User: The target is the BEN domain of human BEN domain-containing protein 6: EKQFQIEKWQIARCNKSKPQKFINDLMQVLYTNEYMATHSLTGAKSSTSRDKAVKPAMNQNEVQEIIGVTKQLFPNTDDVSIRRMIGQKLNNCTKKPNLSK

The starting design is a 94-residue minibinder: SQYDEEMLKLKDDGMDFVNSLLDFVKNPGNPQHARDLEEDRQEFADELKKQKISRKDAMILFNDYVDDDGFFKKEAKELEKRFKKFLKDFYAAQ

Here is the predicted structure of the unmutated complex.
């Protein structure tokens, strides 16, 4: 039943110096890049005008687990900031790099 | 793949730097913000050097960060100015 629990070994793999680094690493441990590229935090429409498609929301129980472990490690980081950081990580996975190669 | 992992690391480091820059701009009197900014600046600089990212490509990454959310609305011009200053100094030293 508890298939969405964040395990101690997953947390151990994450940089814990700052909330942003922790959330970046944790999401990378928990999800594939494809999953992150195709989901939004809440299912709300993207703010960019070129992206009218609505992405499915992340599982909110999983979001609450991420918030919970983050708050235990960083008690001074509020929910709004944690949600912003999750959204930024998802966004990093959805933007195709337009770099030369 | 190795390319995807390196690109994601670069993008994550770049976003960390831009967020710490925002924190510093909003409250420069907080000494933790100054320490975080210097740490994140150095990590991003190291990654730019390691992956041999061009100045032009670094600017593309910044524009992607700023274009994609309302989190930077009020500070966008100041962030761009400071980010461009960082790039100028970094690439002049290479």
């Amino acid at each position: 039943e508890k298939q969405f629990q964040i395990e101690k070994w997953q947390i151990a793999r994450c940089n814990k110096s700052k909330p942003q680094k922790f959330i970046n690493d944790l999401m990378q441990v928990l999800y594939t890049n494809e999953y992150m590229a195709t989901h939004s935090l809440t299912g709300a429409k993207s703010s960019t005008s070129r992206d009218k498609a609505v992405k499915p929301a992340m599982n909110q129980n999983e979001v609450q687990e991420i918030i919970g472990v983050t708050k235990q490690l960083f008690p001074n980081t509020d929910d709004v900031s944690i949600r912003r950081m999750i959204g930024q990580k998802l966004n990093n996975c959805t933007k195709k790099p337009n770099l030369s190669k | 793949s190795q390319y995807d992992e390196e690109m994601l690391k670069l993008k994550d480091d770049g976003m960390d730097f831009v967020n710490s820059l925002l924190d510093f701009v909003k409250n420069p009197g907080n000494p933790q913000h100054a320490r975080d900014l210097e740490e994140d600046r150095q990590e991003f600089a190291d990654e730019l050097k390691k992956q041999k990212i061009s100045r032009k490509d670094a600017m593309i990454l910044f524009n992607d960060y700023v274009d994609d959310d309302g989190f930077f609305k009020k500070e966008a011009k100041e962030l761009e100015k400071r980010f461009k200053k960082f790039l100028k100094d970094f690439y002049a030293a290479q």

Where does it sit?

Advisor: Binder helix 1 lies against target Q20, K21, N24, Q88, K89 and N92. Helix 2 faces target K18 and K21, helix 3 meets the target loop around L99, and helix 4 reaches target R84. All structures and outcomes here are computed, with no experiment behind them. Residues are the binder's unless marked as the target's.

User: The start is our incumbent, the best design so far. What does N19->T + D64->E do to it?

Advisor: Predicted affinity stays about level, so the incumbent remains. T19 touches target Q20 but loses asparagine's hydrogen bonds to target Q20 and Q88, while E64 adds a backbone hydrogen bond to target K95. The pose shifts, and gains may offset losses.

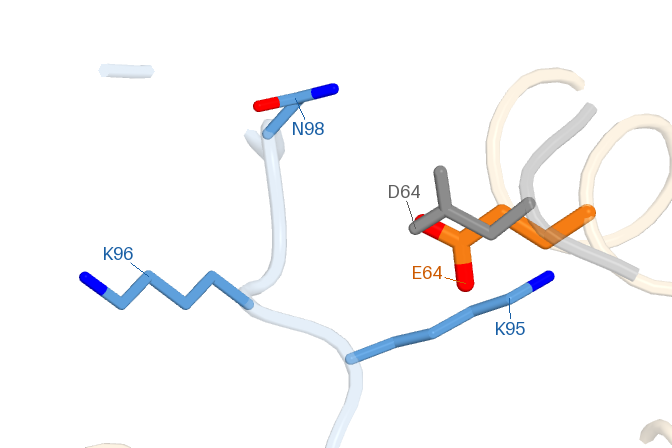
D64->E near target K95, K96 and N98, with the old side chain gray, the new one orange and target residues blue. Here and below, any dashes link polar atoms that lie close in one sampled model; the discussion ignores those that don't recur across predictions.

User: And D12->Q + D69->L?

Advisor: Predicted affinity falls. D12 has a salt bridge with target K89 and a hydrogen bond to target N92, whereas D69 only grazes target S47. Losing the D12 charge is the likelier cause, but the mutant cannot be placed reliably, so its contacts are unknown.

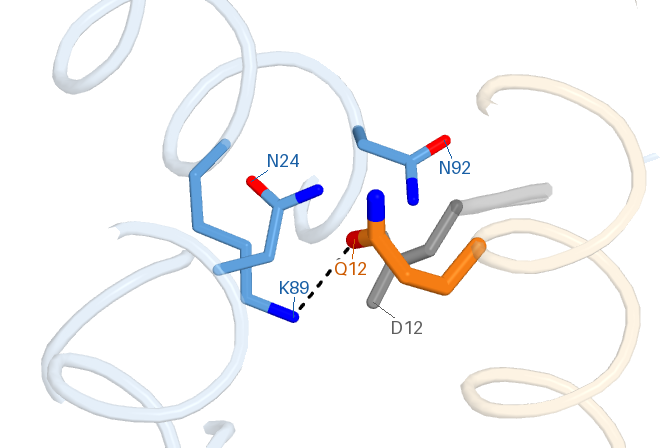
D12->Q beside target N24, K89 and N92.

User: What about L8->Q?

Advisor: There is little change in predicted affinity, and leucine stays. Its packing against target N92 and C93 gives way to glancing contacts, perhaps offset by new ones elsewhere, such as L61 on target P97.

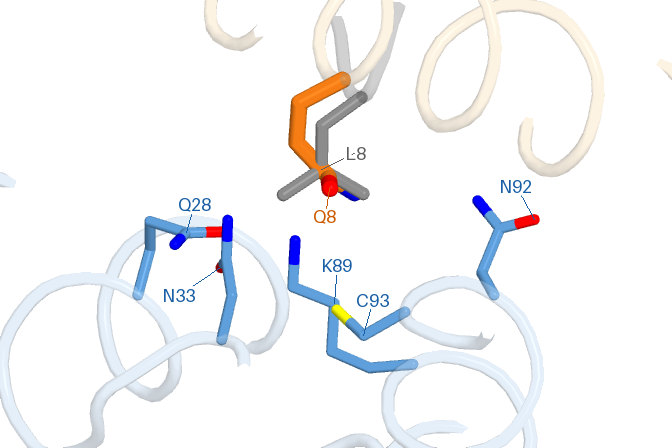
L8->Q near target N33, N92 and C93.

User: How does M15->H + D16->S + D68->L fare?

Advisor: Predicted affinity probably decreases, so the incumbent stands. H15 adds a hydrogen bond to the backbone of target Q88, and L68 touches more of the target. However, S16 loses the salt bridge to target K21 and the hydrogen bond to target N24, which may outweigh those gains.

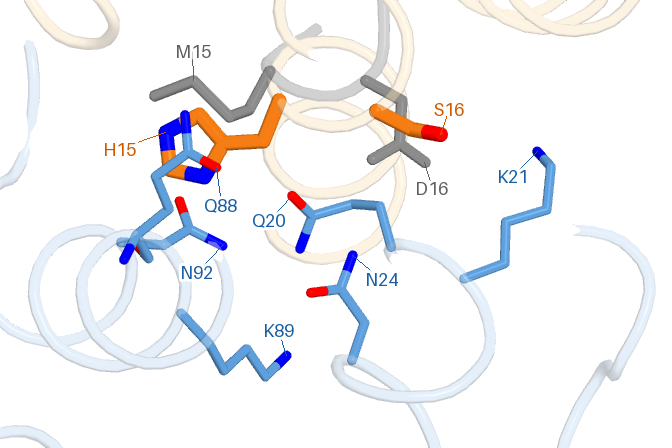
M15->H + D16->S near target K21, N24 and Q88.

User: What comes of K52->G + F71->H?

Advisor: Predicted affinity rises, making this mutant the incumbent. Position 52 has no lasting target contact either way, and H71 rests on target R84 as phenylalanine does. A new hydrogen bond from D69 to target Q88 may help, but neither swap can be credited alone.

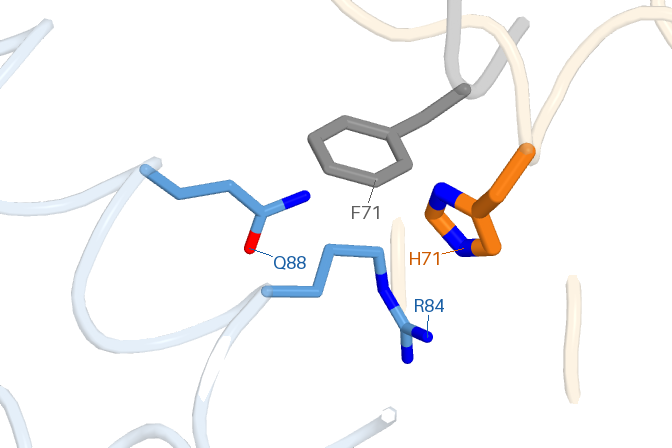
F71->H beside target R84 and Q88.

User: And Y3->K + M15->Y?

Advisor: This pair lowers predicted affinity. K3 loses tyrosine's faint contacts, while Y15 reaches target Q20 as well as Q88. The pose shifts, breaking hydrogen bonds from D16 to target N24 and from N19 to target Q20, possibly because the ring crowds its neighbors.

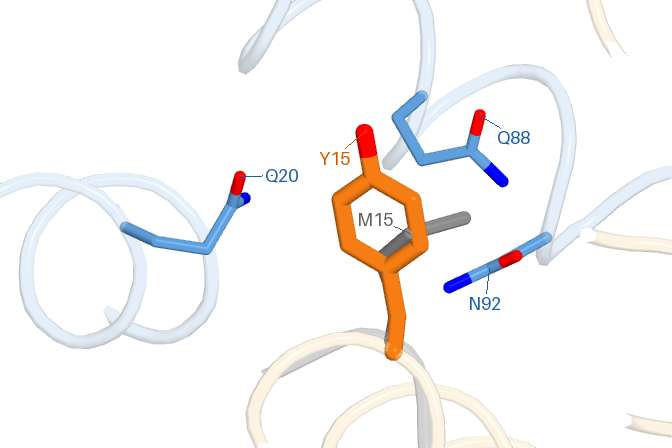
M15->Y among target Q20, Q88 and N92.

User: What does D13->L + S20->D + D89->E do?

Advisor: Predicted affinity increases, and all three swaps carry forward. L13 only brushes target K21, and D20 and E89 make no stable target contact. D36 and E39 gain salt bridges to target K18, so the benefit may be indirect.

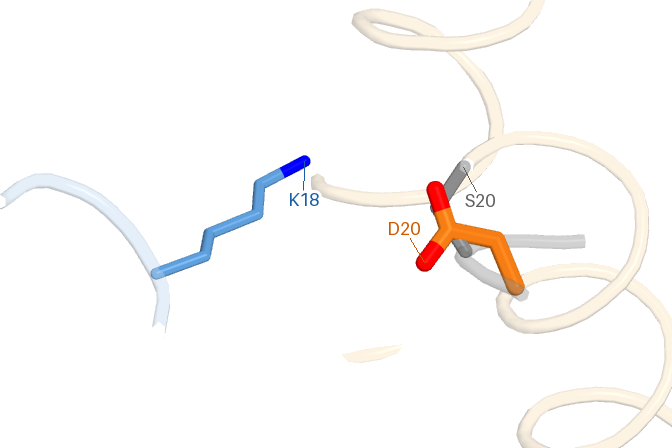
S20->D near target K18.

User: How about K11->H?

Advisor: Predicted affinity falls steeply. Lysine donates hydrogen bonds to the backbone of target N92 and K95 and lies against target P97. Histidine keeps its own backbone bond to target N92 but loses those interactions, suggesting that lysine's reach and charged tip matter.

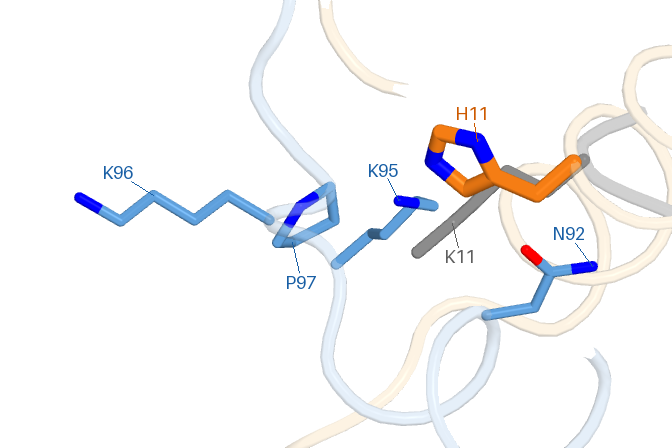
K11->H beside target N92, K95 and P97.

User: And Q51->E + I60->Y?

Advisor: The mutant's predicted affinity decreases. E51 gains a salt bridge to target K101, and Y60 trades isoleucine's contact with target L99 for a hydrogen bond to target K96. M7 and D57 also leave target L99, so the new polar contacts may not repay the lost packing.

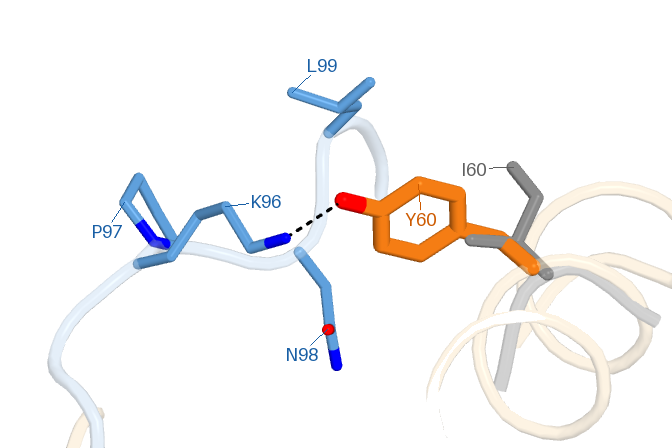
I60->Y along target K96 to L99.

User: What happens with D16->Y + D57->E?

Advisor: Predicted affinity drops. Y16 hydrogen-bonds to target N24 but cannot keep the salt bridge with target K21, and the longer E57 loses aspartate's bond to the backbone of target S100. The pose shifts, and either swap could be responsible.

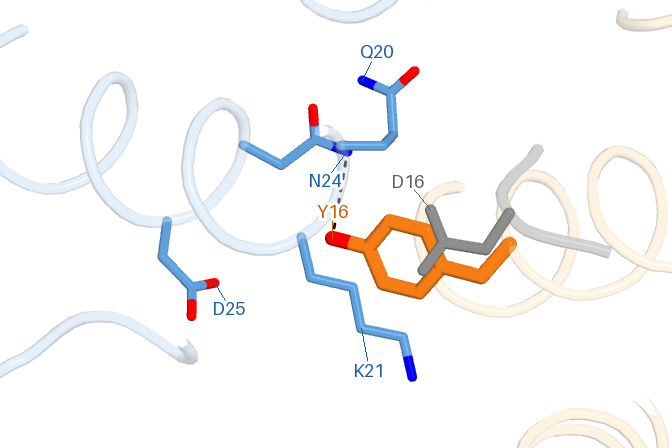
D16->Y among target Q20, K21, N24 and D25.

User: What about I60->K + D64->E + D67->E?

Advisor: With these swaps predicted affinity rises, giving a new incumbent. K60 retains the contact with target L99, E64 now leans on target K96, and E67 has no steady partner. Glutamate's reach may suit this lysine-rich target loop, though D64->E also appears in the neutral mutant with N19->T.

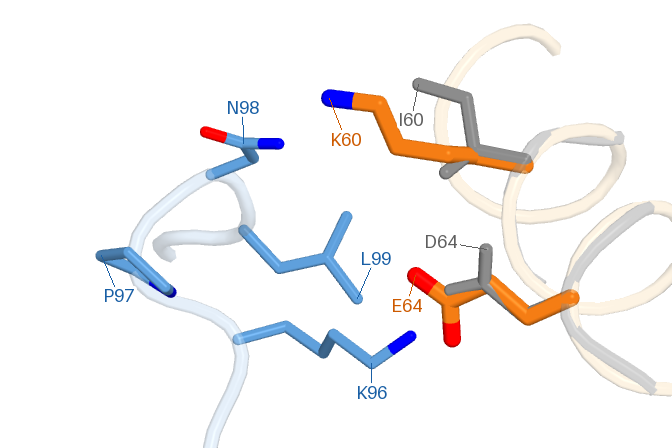
I60->K + D64->E along target K96 to L99.

User: And Y3->A + D20->G?

Advisor: Predicted affinity decreases. A3 loses tyrosine's packing on target K101, while position 20 hardly meets the target before or after. Glycine may loosen helix 1, and the salt bridge from D36 to target K18 also disappears.

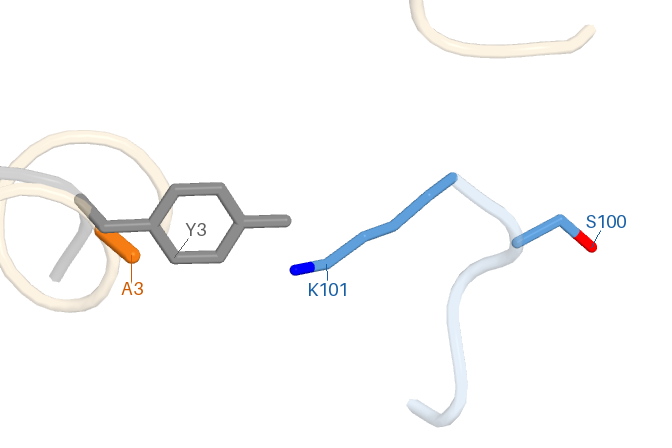
Y3->A near target S100 and K101.

User: How does G14->A + D16->N + K77->P fare?

Advisor: A fall in predicted affinity is likely. Neutral N16 still touches target K21 but forms no salt bridge. Positions 14 and 77 lack steady target contacts, though proline could disturb helix 4, so the lost charge is only one candidate.

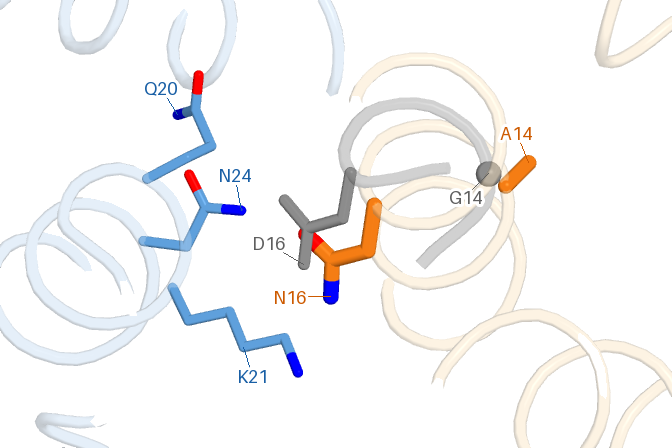
D16->N + G14->A near target Q20, K21 and N24.

User: What comes of E6->D + K11->M?

Advisor: Predicted affinity decreases sharply. The shorter D6 loses a salt bridge to target K101. M11 keeps the backbone bond to target N92 and adds packing on target K95 and P97, but is uncharged. Either loss could contribute.

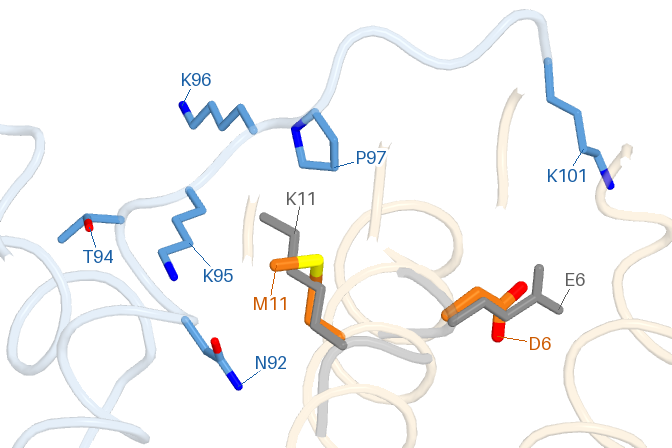
K11->M + E6->D near target N92, K95, P97 and K101.

User: And L8->V?

Advisor: Predicted affinity holds roughly steady, so the incumbent stays. Valine keeps the contact with target C93 but not N92. The pose shifts and Y3 meets target N33 and E34, which may compensate.

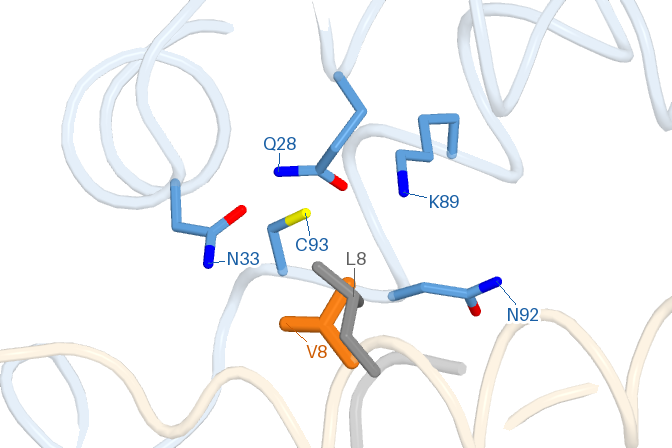
L8->V beside target N92 and C93.

User: What does K11->S + K60->H + F72->H do?

Advisor: It brings a large fall in predicted affinity. In the incumbent, K11 contacts target N92, K60 contacts target L99, and F72 skims target Q88. The mutant's placement is too uncertain to read contacts from, though the outcome fits the other K11 replacements.

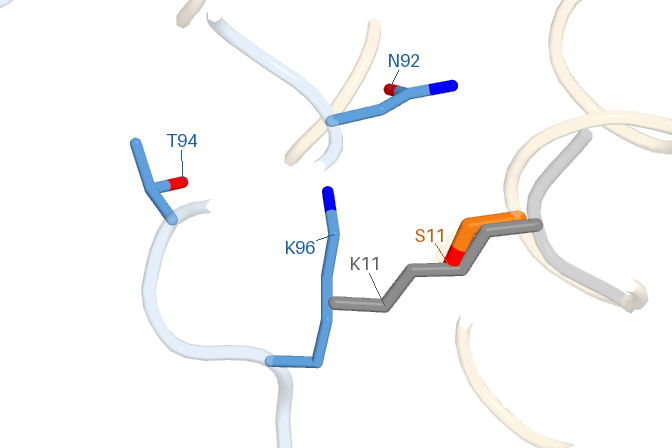
K11->S near target N92, T94 and K96.

User: How about L8->Q + E43->D?

Advisor: Predicted affinity goes down. Q8 stays against target C93 and bonds to the backbone of target N92, but the shorter D43 loses the salt bridge to target K21, as does D16. Since L8->Q alone is neutral in the starting design, E43->D is the likelier cause.

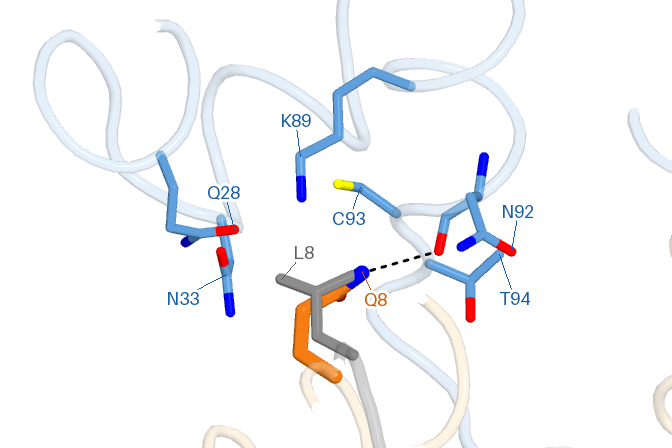
L8->Q near target N92, C93 and T94.

User: And L8->T + D20->H?

Advisor: Predicted affinity falls a long way. T8 gives up leucine's packing on target N92 and C93, and H20 only grazes target K18. D12 loses its hydrogen bond to target N92, and D36 its salt bridge to target K18. Other swaps at position 8 are tolerated, so lost packing alone seems an insufficient explanation.

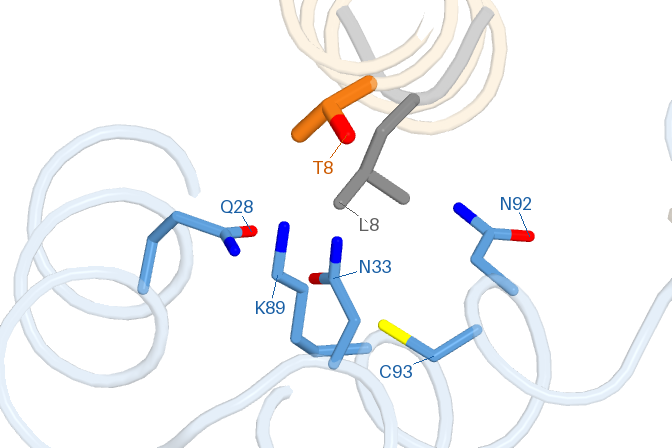
L8->T near target Q28, K89, N92 and C93.

User: What happens with G70->P?

Advisor: Predicted affinity increases slightly, and the swap is kept. P70 lightly brushes target S47 and T48, where glycine has no steady contact, while D69 loses its bond to target Q88. The contacts do not explain the gain; proline may stiffen the start of helix 4.

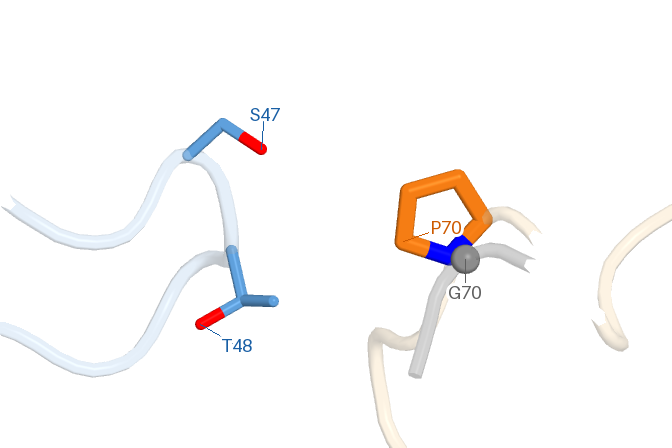
G70->P near target S47 and T48.

User: Which design is best overall?

Advisor: The one carrying D13->L + S20->D + K52->G + I60->K + D64->E + D67->E + G70->P + F71->H + D89->E. Its predicted affinity is far above the start's, and its interface is modelled with confidence.

Its sequence is: SQYDEEMLKLKDLGMDFVNDLLDFVKNPGNPQHARDLEEDRQEFADELKKQGISRKDAMKLFNEYVEDDPHFKKEAKELEKRFKKFLKEFYAAQ

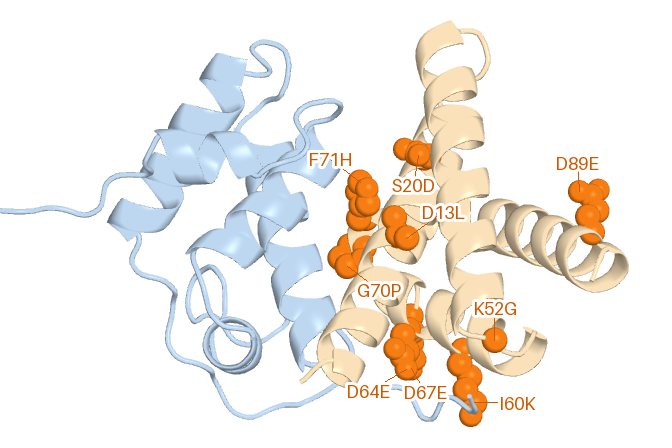
The final complex, with the target pale blue, the binder pale orange and side chains that differ from the start as orange spheres.

User: What does this target want from a binder?

Advisor: The predictions favor acids facing the target's lysines: D12 at target K89, D16, D40 and E43 at target K21, and D36, D40 and E39 at target K18. They also favor lysine at position 11, against target N92, where the swap to histidine alone is very costly.

Around these, N19 hydrogen-bonds to target Q20 and Q88, D57 to the backbone of target S100, and H71 to target R84. Nonpolar M7 and L61 cover target L99, M15 lies on target Q88, and L8 meets target N92 and C93, though glutamine or valine is tolerated there.

The predicted gains come from swaps around this core that leave its residues largely intact. The predictions argue against replacing K11 and, less firmly because those swaps come in combinations, against neutralizing D12 or D16, shortening E43, putting a ring at position 15 or giving up packing on target L99.